Scientist: This site on a cupin from Bacteroidota mixes aromatic and aliphatic side chains with glutamates, lysines and histidines. How does a binder cover the greasy surface while accommodating the charges around it?

The target sequence is: MTVTKINIKSTLDSISELWKLKEVGRVNNHRLQMIKLKGEFEMHKHDEGDKLFYVLEGTLFLEFPTKEVEEIKEGECVIVPKSLEQKPFSPDGVSLLILELA

The starting minibinder, 91 residues long, is: MTLLEELQEVFREVSRVVRKYIKTEEERKTYEEVRSEIMGFSDDATESELIEGLLKFMAFVRKLVDRSPEVKEKYELLARFRRELFPDYQV

The two are predicted to dock like this:
């Protein structure tokens, strides 16, 4: 039995494309993923389960249907409940660690 | 049909309707920037480049959805296109 060690810094440096999810590990029935994004995604929801976003670099914004915006800064995380609509965006760019059901 | 050809085709289809509802110089400028990007992709554009262009177009169209049910319908078409043709890009 061995442990899995992930060097987050070096793995993030290896990501050259925006919006492309990179799976970096599994924890039980969850996948651990990394992504760089800039701009905005569509308003959407995750019906399969809760989704955790941890901000590695930059700032993530979540806009809700109410037009309220939550700001998640470097070193913070947000847990988006199953089926909650939100629009993720980052005008200046953000790097994320993501945990969700596989 | 290639993913690039499908993107350019849906762009043209949606644009034909949505252009009727562009009202400001800023909106016109944003539309032309997105059009130039999407229609200017070469055959070697990566999937990530293609979805980046699609997401920019969707963001533009979304700003206009309240102007007509036609625009809202075209935004929903783009969302289905993104889900079906770019399924691995769900954030």
């Amino acid at each position: 039995m061995t442990v899995t060690k992930i060097n987050i810094k070096s793995t993030l440096d290896s990501i050259s494309e925006l919006w492309k999810l990179k799976e970096v590990g599994r924890v039980n029935n969850h996948r651990l993923q990394m992504i760089k994004l800039k701009g905005e995604f569509e308003m959407h929801k995750h019906d399969e389960g809760d989704k955790l976003f941890y901000v590695l670099e930059g700032t993530l914004f979540l806009e809700f249907p109410t037009k309220e915006v939550e700001e998640i800064k470097e070193g913070e995380c947000v847990i988006v409940p199953k089926s909650l609509e939100q629009k993720p965006f980052s005008p200046d760019g953000v790097s994320l660690l993501i945990l969700e059901l596989a | 049909m290639t993913l690039l050809e499908e993107l350019q085709e849906v762009f043209r289809e949606v644009s034909r309707v949505v252009r009727k509802y562009i009202k400001t110089e800023e909106e016109r400028k944003t539309y032309e920037e997105v059009r130039s990007e999407i229609m200017g992709f070469s055959d070697d554009a990566t999937e990530s480049e293609l979805i980046e262009g699609l997401l920019k177009f969707m963001a533009f169209v979304r700003k206009l959805v309240d102007r007509s049910p036609e625009v809202k319908e075209k935004y929903e078409l783009l969302a289905r296109f993104r889900r079906e043709l770019f399924p691995d890009y769900q954030v």

Colleague: It starts with helix 3, part of helix 4 and its C-terminal loop against the site. All structures and binding changes here are computational predictions, not observations. Each step edits the best design so far, which we'll call the template, and is compared with it.

Scientist: What does Ile51→Trp do in the binder's helix 3?

Colleague: It comes out behind in the prediction. Isoleucine only grazes target Trp19, whereas tryptophan lies against both Trp19 and Phe41. Contacts form elsewhere too, but binder Met58 and Ala59 lose theirs with target Glu42 and Glu40, so the bulky ring may shift the helix. Ile51 stays.

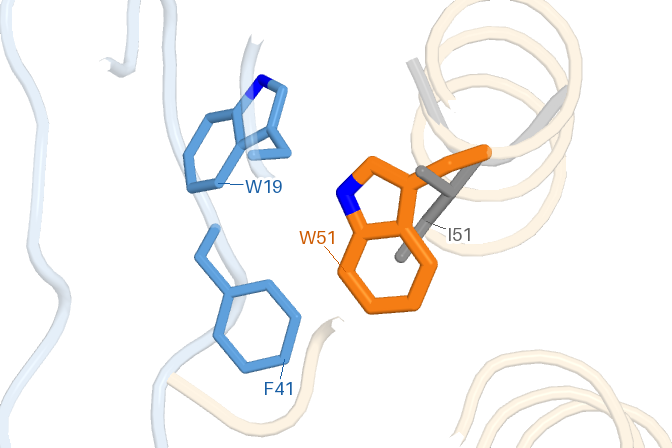
Binder Ile51→Trp, with the old side chain gray, the new one orange, and target Trp19 and Phe41 blue. Throughout, dashed lines are the polar contacts of just the one model drawn; the text follows the consensus of the predictions, so the two can differ.

Scientist: And Arg82→Tyr, in helix 4?

Colleague: Predicted affinity decreases. Both side chains rest on target Phe41, but only arginine forms a salt bridge with target Glu42. Losing that charge pair probably outweighs the gains, which include a hydrogen bond from binder Tyr75 to the same glutamate. The template keeps arginine.

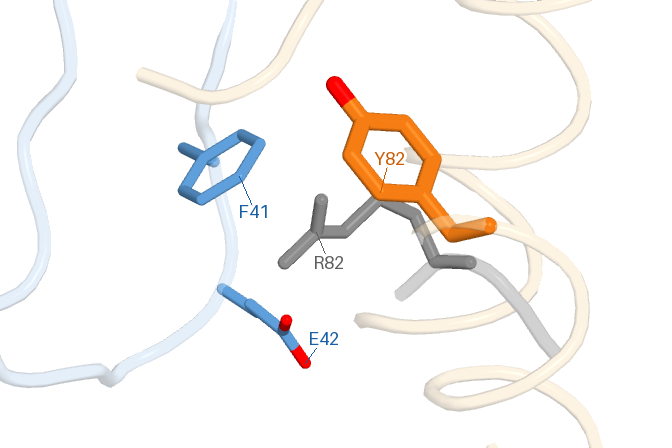
Binder Arg82→Tyr beside target Phe41 and Glu42.

Scientist: How about Ala59→Arg in helix 3, with Tyr89→Phe in the terminal loop?

Colleague: The pair is predicted to be harmful and is dropped. Where alanine simply touches target Glu40, arginine adds a salt bridge and a hydrogen bond to its backbone. Phenylalanine retains tyrosine's contacts with target Trp19 and Lys20. These contacts don't explain the decline, and neither edit can be singled out.

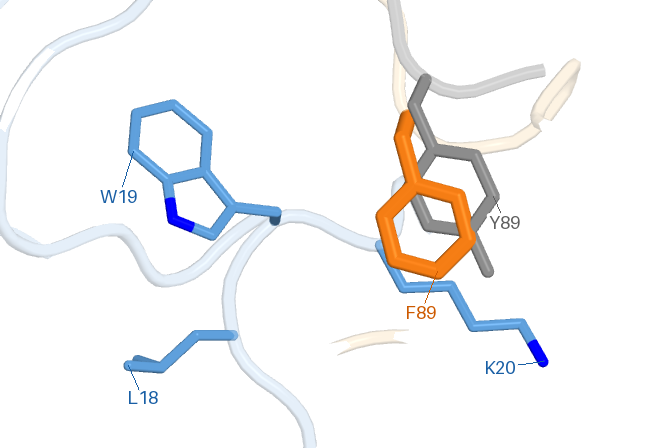
Binder Tyr89→Phe with target Leu18, Trp19 and Lys20.

Scientist: What if helix 4 takes both Tyr75→Asn and Arg82→Lys?

Colleague: The modelled interaction gets much weaker, and the binder's placement becomes uncertain. In the template, Tyr75 skims target Glu42 and Met43, while Arg82 meets target Phe41 and Glu42. Lysine keeps the charge but lacks arginine's flat, multipronged tip, and asparagine is far shorter than tyrosine. Either could matter, and neither is kept.

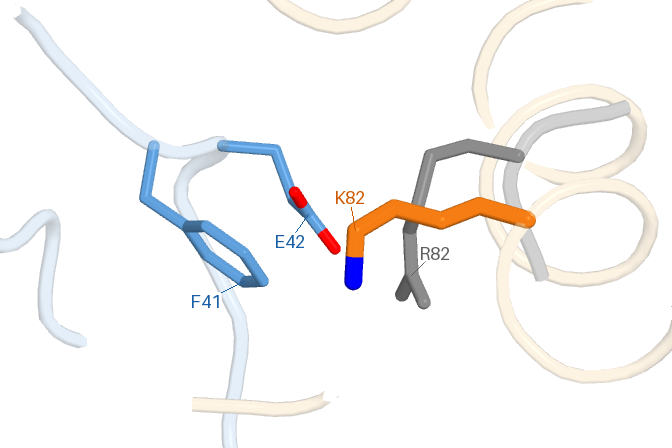
Binder Arg82→Lys near target Phe41 and Glu42.

Scientist: How does Glu52→Leu fare in helix 3?

Colleague: By the model, that design is less likely to bind, so Glu52 remains. Both residues lie against target Trp19, which might seem to suit leucine. Binder Asp88 gains contacts with target Lys20 and Leu21, while binder Ala59 leaves target Glu40. No clear cause emerges from that exchange.

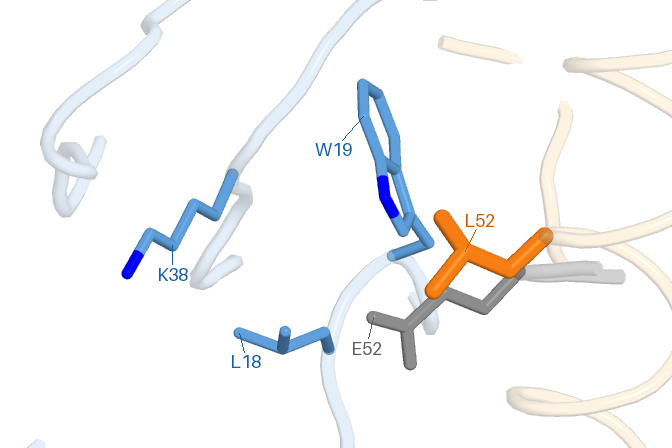
Binder Glu52→Leu with target Leu18, Trp19 and Lys38.

Scientist: Take Ser48→Asn in helix 3 together with Tyr89→Glu in the loop.

Colleague: That step comes out far behind in the prediction and is discarded. Binder Ser48 originally touches target Glu17, and Tyr89 covers target Trp19 and Lys20. Trading an aromatic ring for a carboxylate could spoil that cover, but the edits come together and the variant has no reliable geometry to inspect.

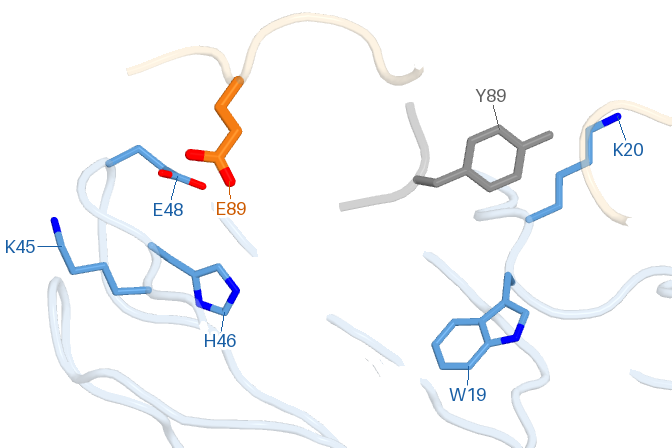
Binder Tyr89→Glu, overlaid on the template's pose, with target Trp19, Lys20 and His46.

Scientist: What happens with Val91→Tyr, at the binder's C-terminus?

Colleague: The modelled interaction gets weaker. Valine nestles against target Trp19 and Phe41 while its backbone hydrogen-bonds to target His44, His46 and Lys51. The variant can't be placed with confidence, but a long ring with a polar tip may not fit while those bonds hold. The template is unchanged.

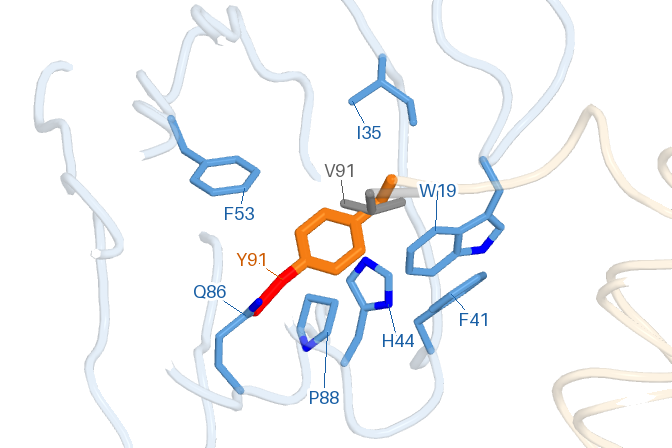
Binder Val91→Tyr among target Trp19, Ile35, Phe41, His44, Phe53 and Pro88.

Scientist: And Ser48→Leu, in helix 3?

Colleague: Predicted affinity decreases sharply, leaving no dependable arrangement of the complex. Serine is small and polar and sits beside target Glu17. A branched hydrocarbon plausibly suits that charged neighbour poorly. Leucine isn't carried forward.

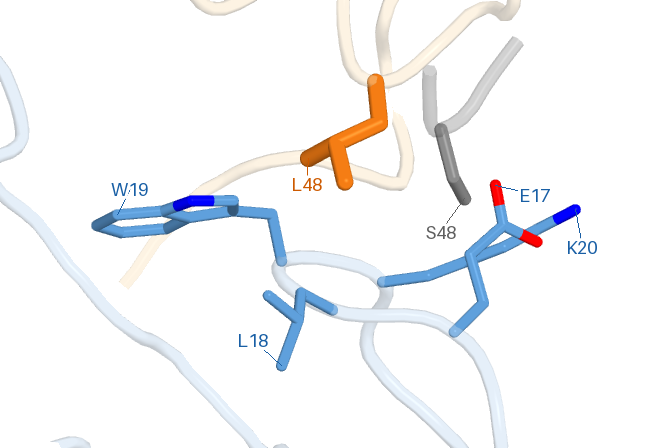
Binder Ser48→Leu alongside target Glu17, Leu18, Trp19 and Lys20.

Scientist: What about Leu55→Lys, further along that helix?

Colleague: It is predicted to be very harmful. Leucine lies across target Trp19 and Phe41, a natural match of hydrocarbon and aromatic rings. Lysine's contacts are uncertain, but burying its charge there would probably be costly. Leu55 stays.

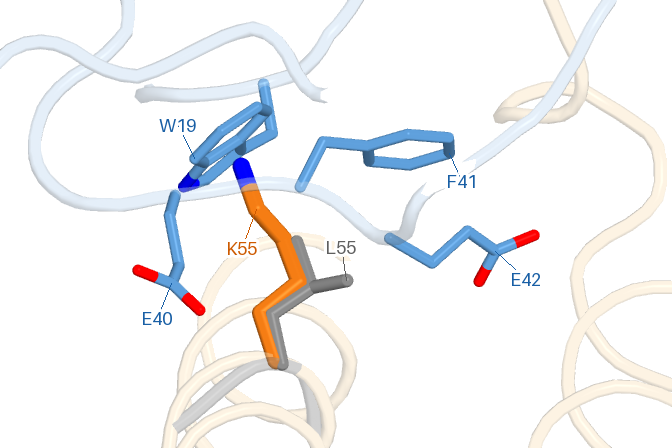
Binder Leu55→Lys, overlaid on the template's pose, with target Trp19, Glu40, Phe41 and Glu42.

Scientist: Where does Asp88→Leu, in the terminal loop, come out?

Colleague: Behind the template in the prediction, so it is set aside. Aspartate hardly reaches target Leu21, whereas with leucine the two backbones share a hydrogen bond. Binder Val91 also gains target Leu37 and Pro88, though binder Ala59 loses target Glu40. The contacts alone don't account for this result.

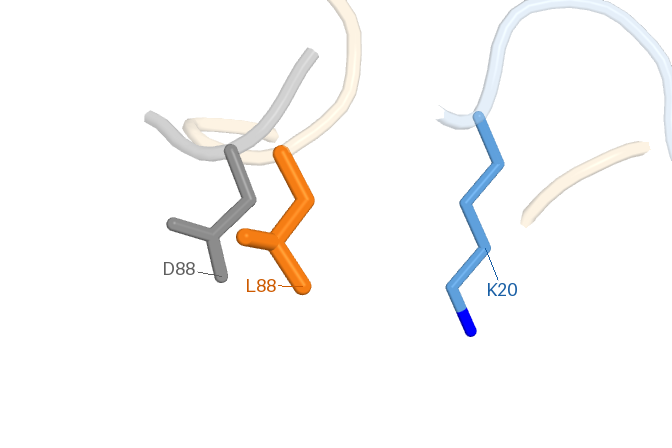
Binder Asp88→Leu near target Lys20.

Scientist: Suppose Leu55→Phe and Arg82→His come together, in helices 3 and 4.

Colleague: Binding becomes less likely, by the model. Phenylalanine keeps leucine's partners, target Trp19 and Phe41. Histidine still touches target Phe41, but offers Glu42 a hydrogen bond in place of arginine's salt bridge. The lost charge pair or the added bulk at binder position 55 could be responsible. Neither edit is retained.

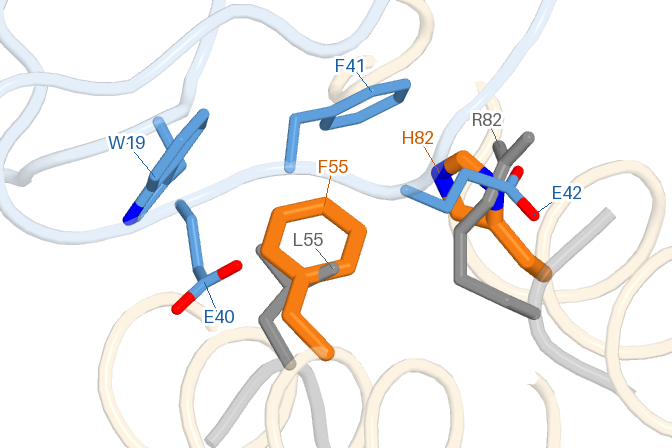
Binder Leu55→Phe and Arg82→His with target Trp19, Glu40, Phe41 and Glu42.

Scientist: What does Arg62→Tyr do in helix 3?

Colleague: Predicted affinity increases greatly. Arginine holds a positive charge close to target Lys67 and Lys87, which are also positive. Neutral tyrosine instead settles against target Met43 and Lys87. Elsewhere, binder Tyr75 now rests on target Glu42 and hydrogen-bonds to Met43's backbone, and binder Tyr89 hydrogen-bonds to target Glu17. Relief of repulsion and better packing probably both contribute. This design becomes the template.

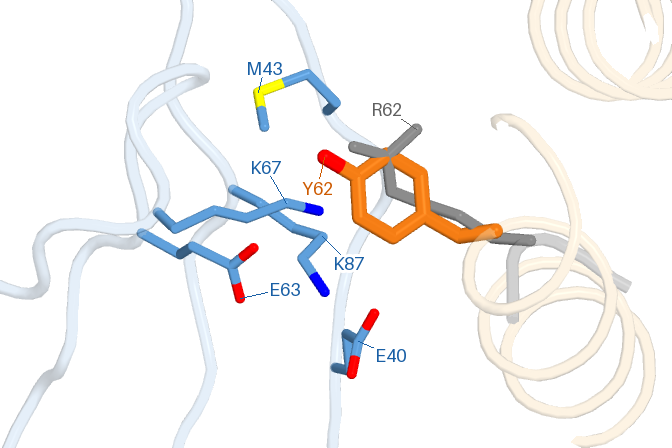
Binder Arg62→Tyr among target Met43, Glu63, Lys67 and Lys87.

Scientist: And Leu55→Ala, in the same helix?

Colleague: The modelled interaction gets far weaker, with no trustworthy placement. A methyl group is unlikely to span target Trp19 and Phe41 as leucine does, which suggests that this position needs size as well as nonpolar character. The template keeps leucine.

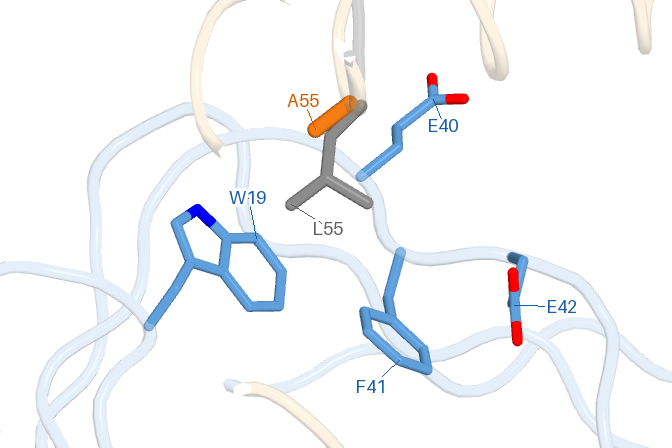
Binder Leu55→Ala beside target Trp19, Glu40, Phe41 and Glu42.

Scientist: How does Val91→Leu fare at the C-terminus?

Colleague: It comes out ahead in the prediction and joins Tyr62 in the template. By now valine touches target Trp19, Leu37, Phe41, Phe53 and Pro88. Leucine exchanges Trp19 for target Ile35 and keeps the rest, along with its backbone's bonds to target His44, His46 and Lys51. Its longer reach seems to fill this hydrophobic pocket better, even though binder Tyr89 and Gln90 lose hydrogen bonds to target Glu17 and Trp19, respectively.

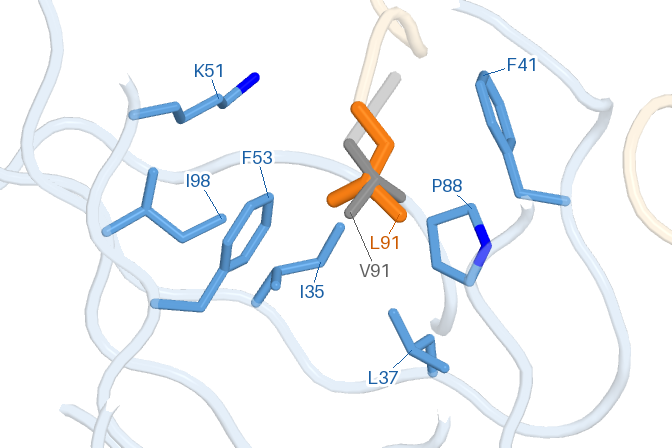
Binder Val91→Leu among target Ile35, Leu37, Phe41, Phe53 and Pro88.

Scientist: What about Ala79→Arg, in helix 4?

Colleague: That edit is predicted to be harmful. Alanine only brushes target Glu42, while arginine presses against it and hydrogen-bonds to the backbone of target Met43. However, binder Tyr75 loses its own packing on Glu42, so arginine may be competing with a useful neighbour. Ala79 stays.

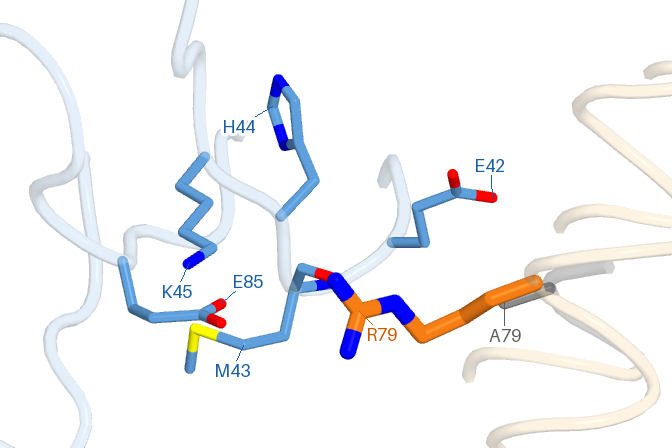
Binder Ala79→Arg near target Glu42, Met43 and His44.

Scientist: And Leu55→Glu, in helix 3?

Colleague: The design is much less likely to bind, by the model, and is dropped. Its position on the target is unresolved, but a carboxylate seems a poor substitute for leucine against target Trp19 and Phe41. Both signs of charge fare badly here, pointing to a need for hydrophobic contact.

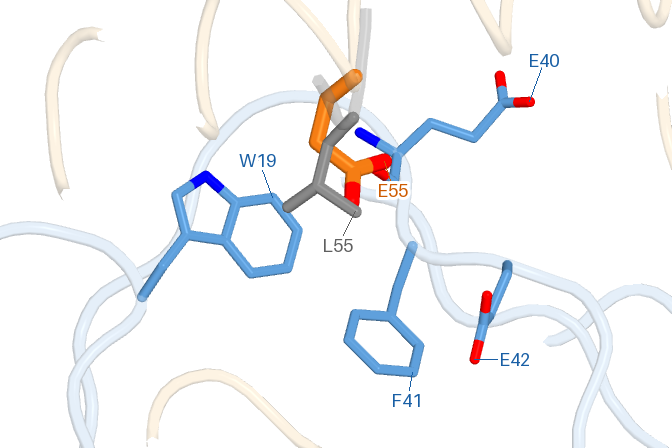
Binder Leu55→Glu with target Trp19, Glu40, Phe41 and Glu42.

Scientist: What comes of Arg82→Lys in helix 4, plus Gln90→Phe in the loop?

Colleague: Predicted affinity decreases steeply, so the template stands. There, Arg82 leans on target Phe41 and pairs with Glu42, while Gln90 lightly touches target Leu21, Phe41, His44, His46 and Lys51. The new contacts can't be read reliably. Both steps containing Lys82 do very poorly, which casts suspicion on it without isolating it.

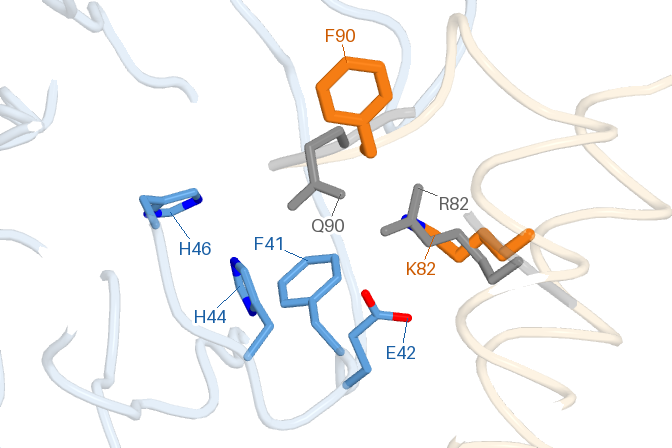
Binder Gln90→Phe and Arg82→Lys with target Phe41, Glu42, His44 and His46.

Scientist: How about Ser48→Asn in helix 3, with Gln90→Glu in the loop?

Colleague: The modelled interaction gets stronger, and both edits enter the template. Asparagine keeps serine's contact with target Glu17 and adds a hydrogen bond to the backbone of target Leu18. Glutamate sits against target His46, which glutamine only grazed, and binder Tyr62 gains a hydrogen bond to target Glu63. Both new residues plausibly suit their polar surroundings, but the credit can't be divided. The result also hints that Tyr89→Glu was the trouble in the earlier pairing with Asn48, though the template differed then.

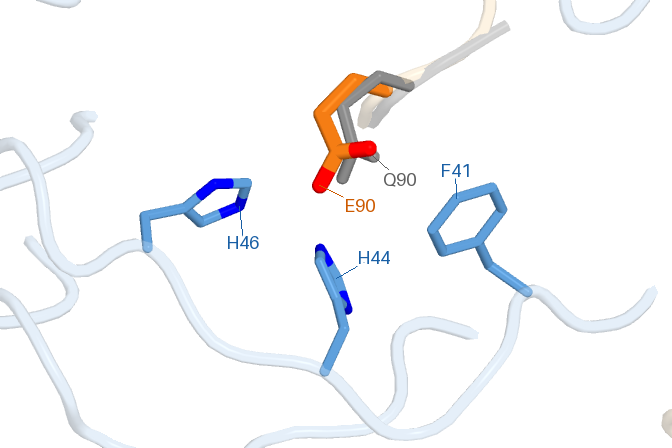
Binder Gln90→Glu beside target Phe41, His44 and His46.

Scientist: Which design is best overall?

Colleague: The one carrying Ser48→Asn, Arg62→Tyr, Gln90→Glu and Val91→Leu. It comes out far ahead of the start in the prediction, with a confidently modelled interface.

Its sequence is: MTLLEELQEVFREVSRVVRKYIKTEEERKTYEEVRSEIMGFSDDATENELIEGLLKFMAFVYKLVDRSPEVKEKYELLARFRRELFPDYEL

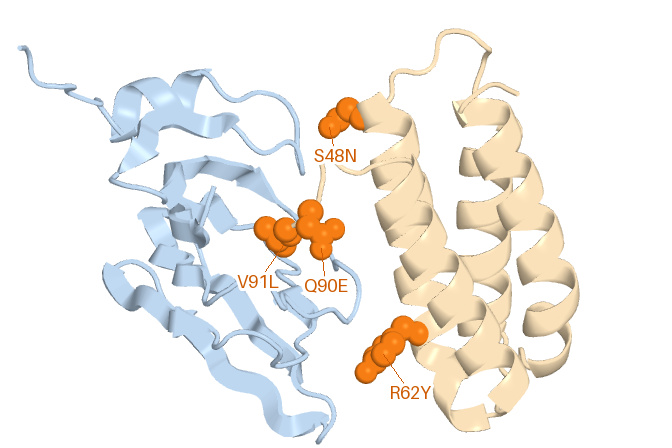
The whole final complex, with the target pale blue, the binder pale orange, and side chains that differ from the start as orange spheres.

Scientist: So what does this target want from a binder?

Colleague: The predictions favor well-sized hydrophobic side chains at binder positions 55 and 91. Leu55 covers target Trp19 and Phe41, with binder Glu52 and Tyr89 also resting on Trp19. Leu91 fills the pocket of target Ile35, Leu37, Phe41, Phe53 and Pro88, its backbone bonded to the nearby histidines and lysine.

Around these, they favor a neutral aromatic at binder position 62, beside target Met43 and Lys87, and binder Arg82 paired with target Glu42, with Tyr75 alongside. The binder's polar Asn48 and Glu90 are favored as a pair.

They argue against charge or a tiny side chain at binder position 55, arginine at 62 or 79, tyrosine at 82 or 91, and leucine at 48. They also discourage adding greasy bulk indiscriminately, as at 51, 52 or 88, since new contacts can come at the expense of existing ones.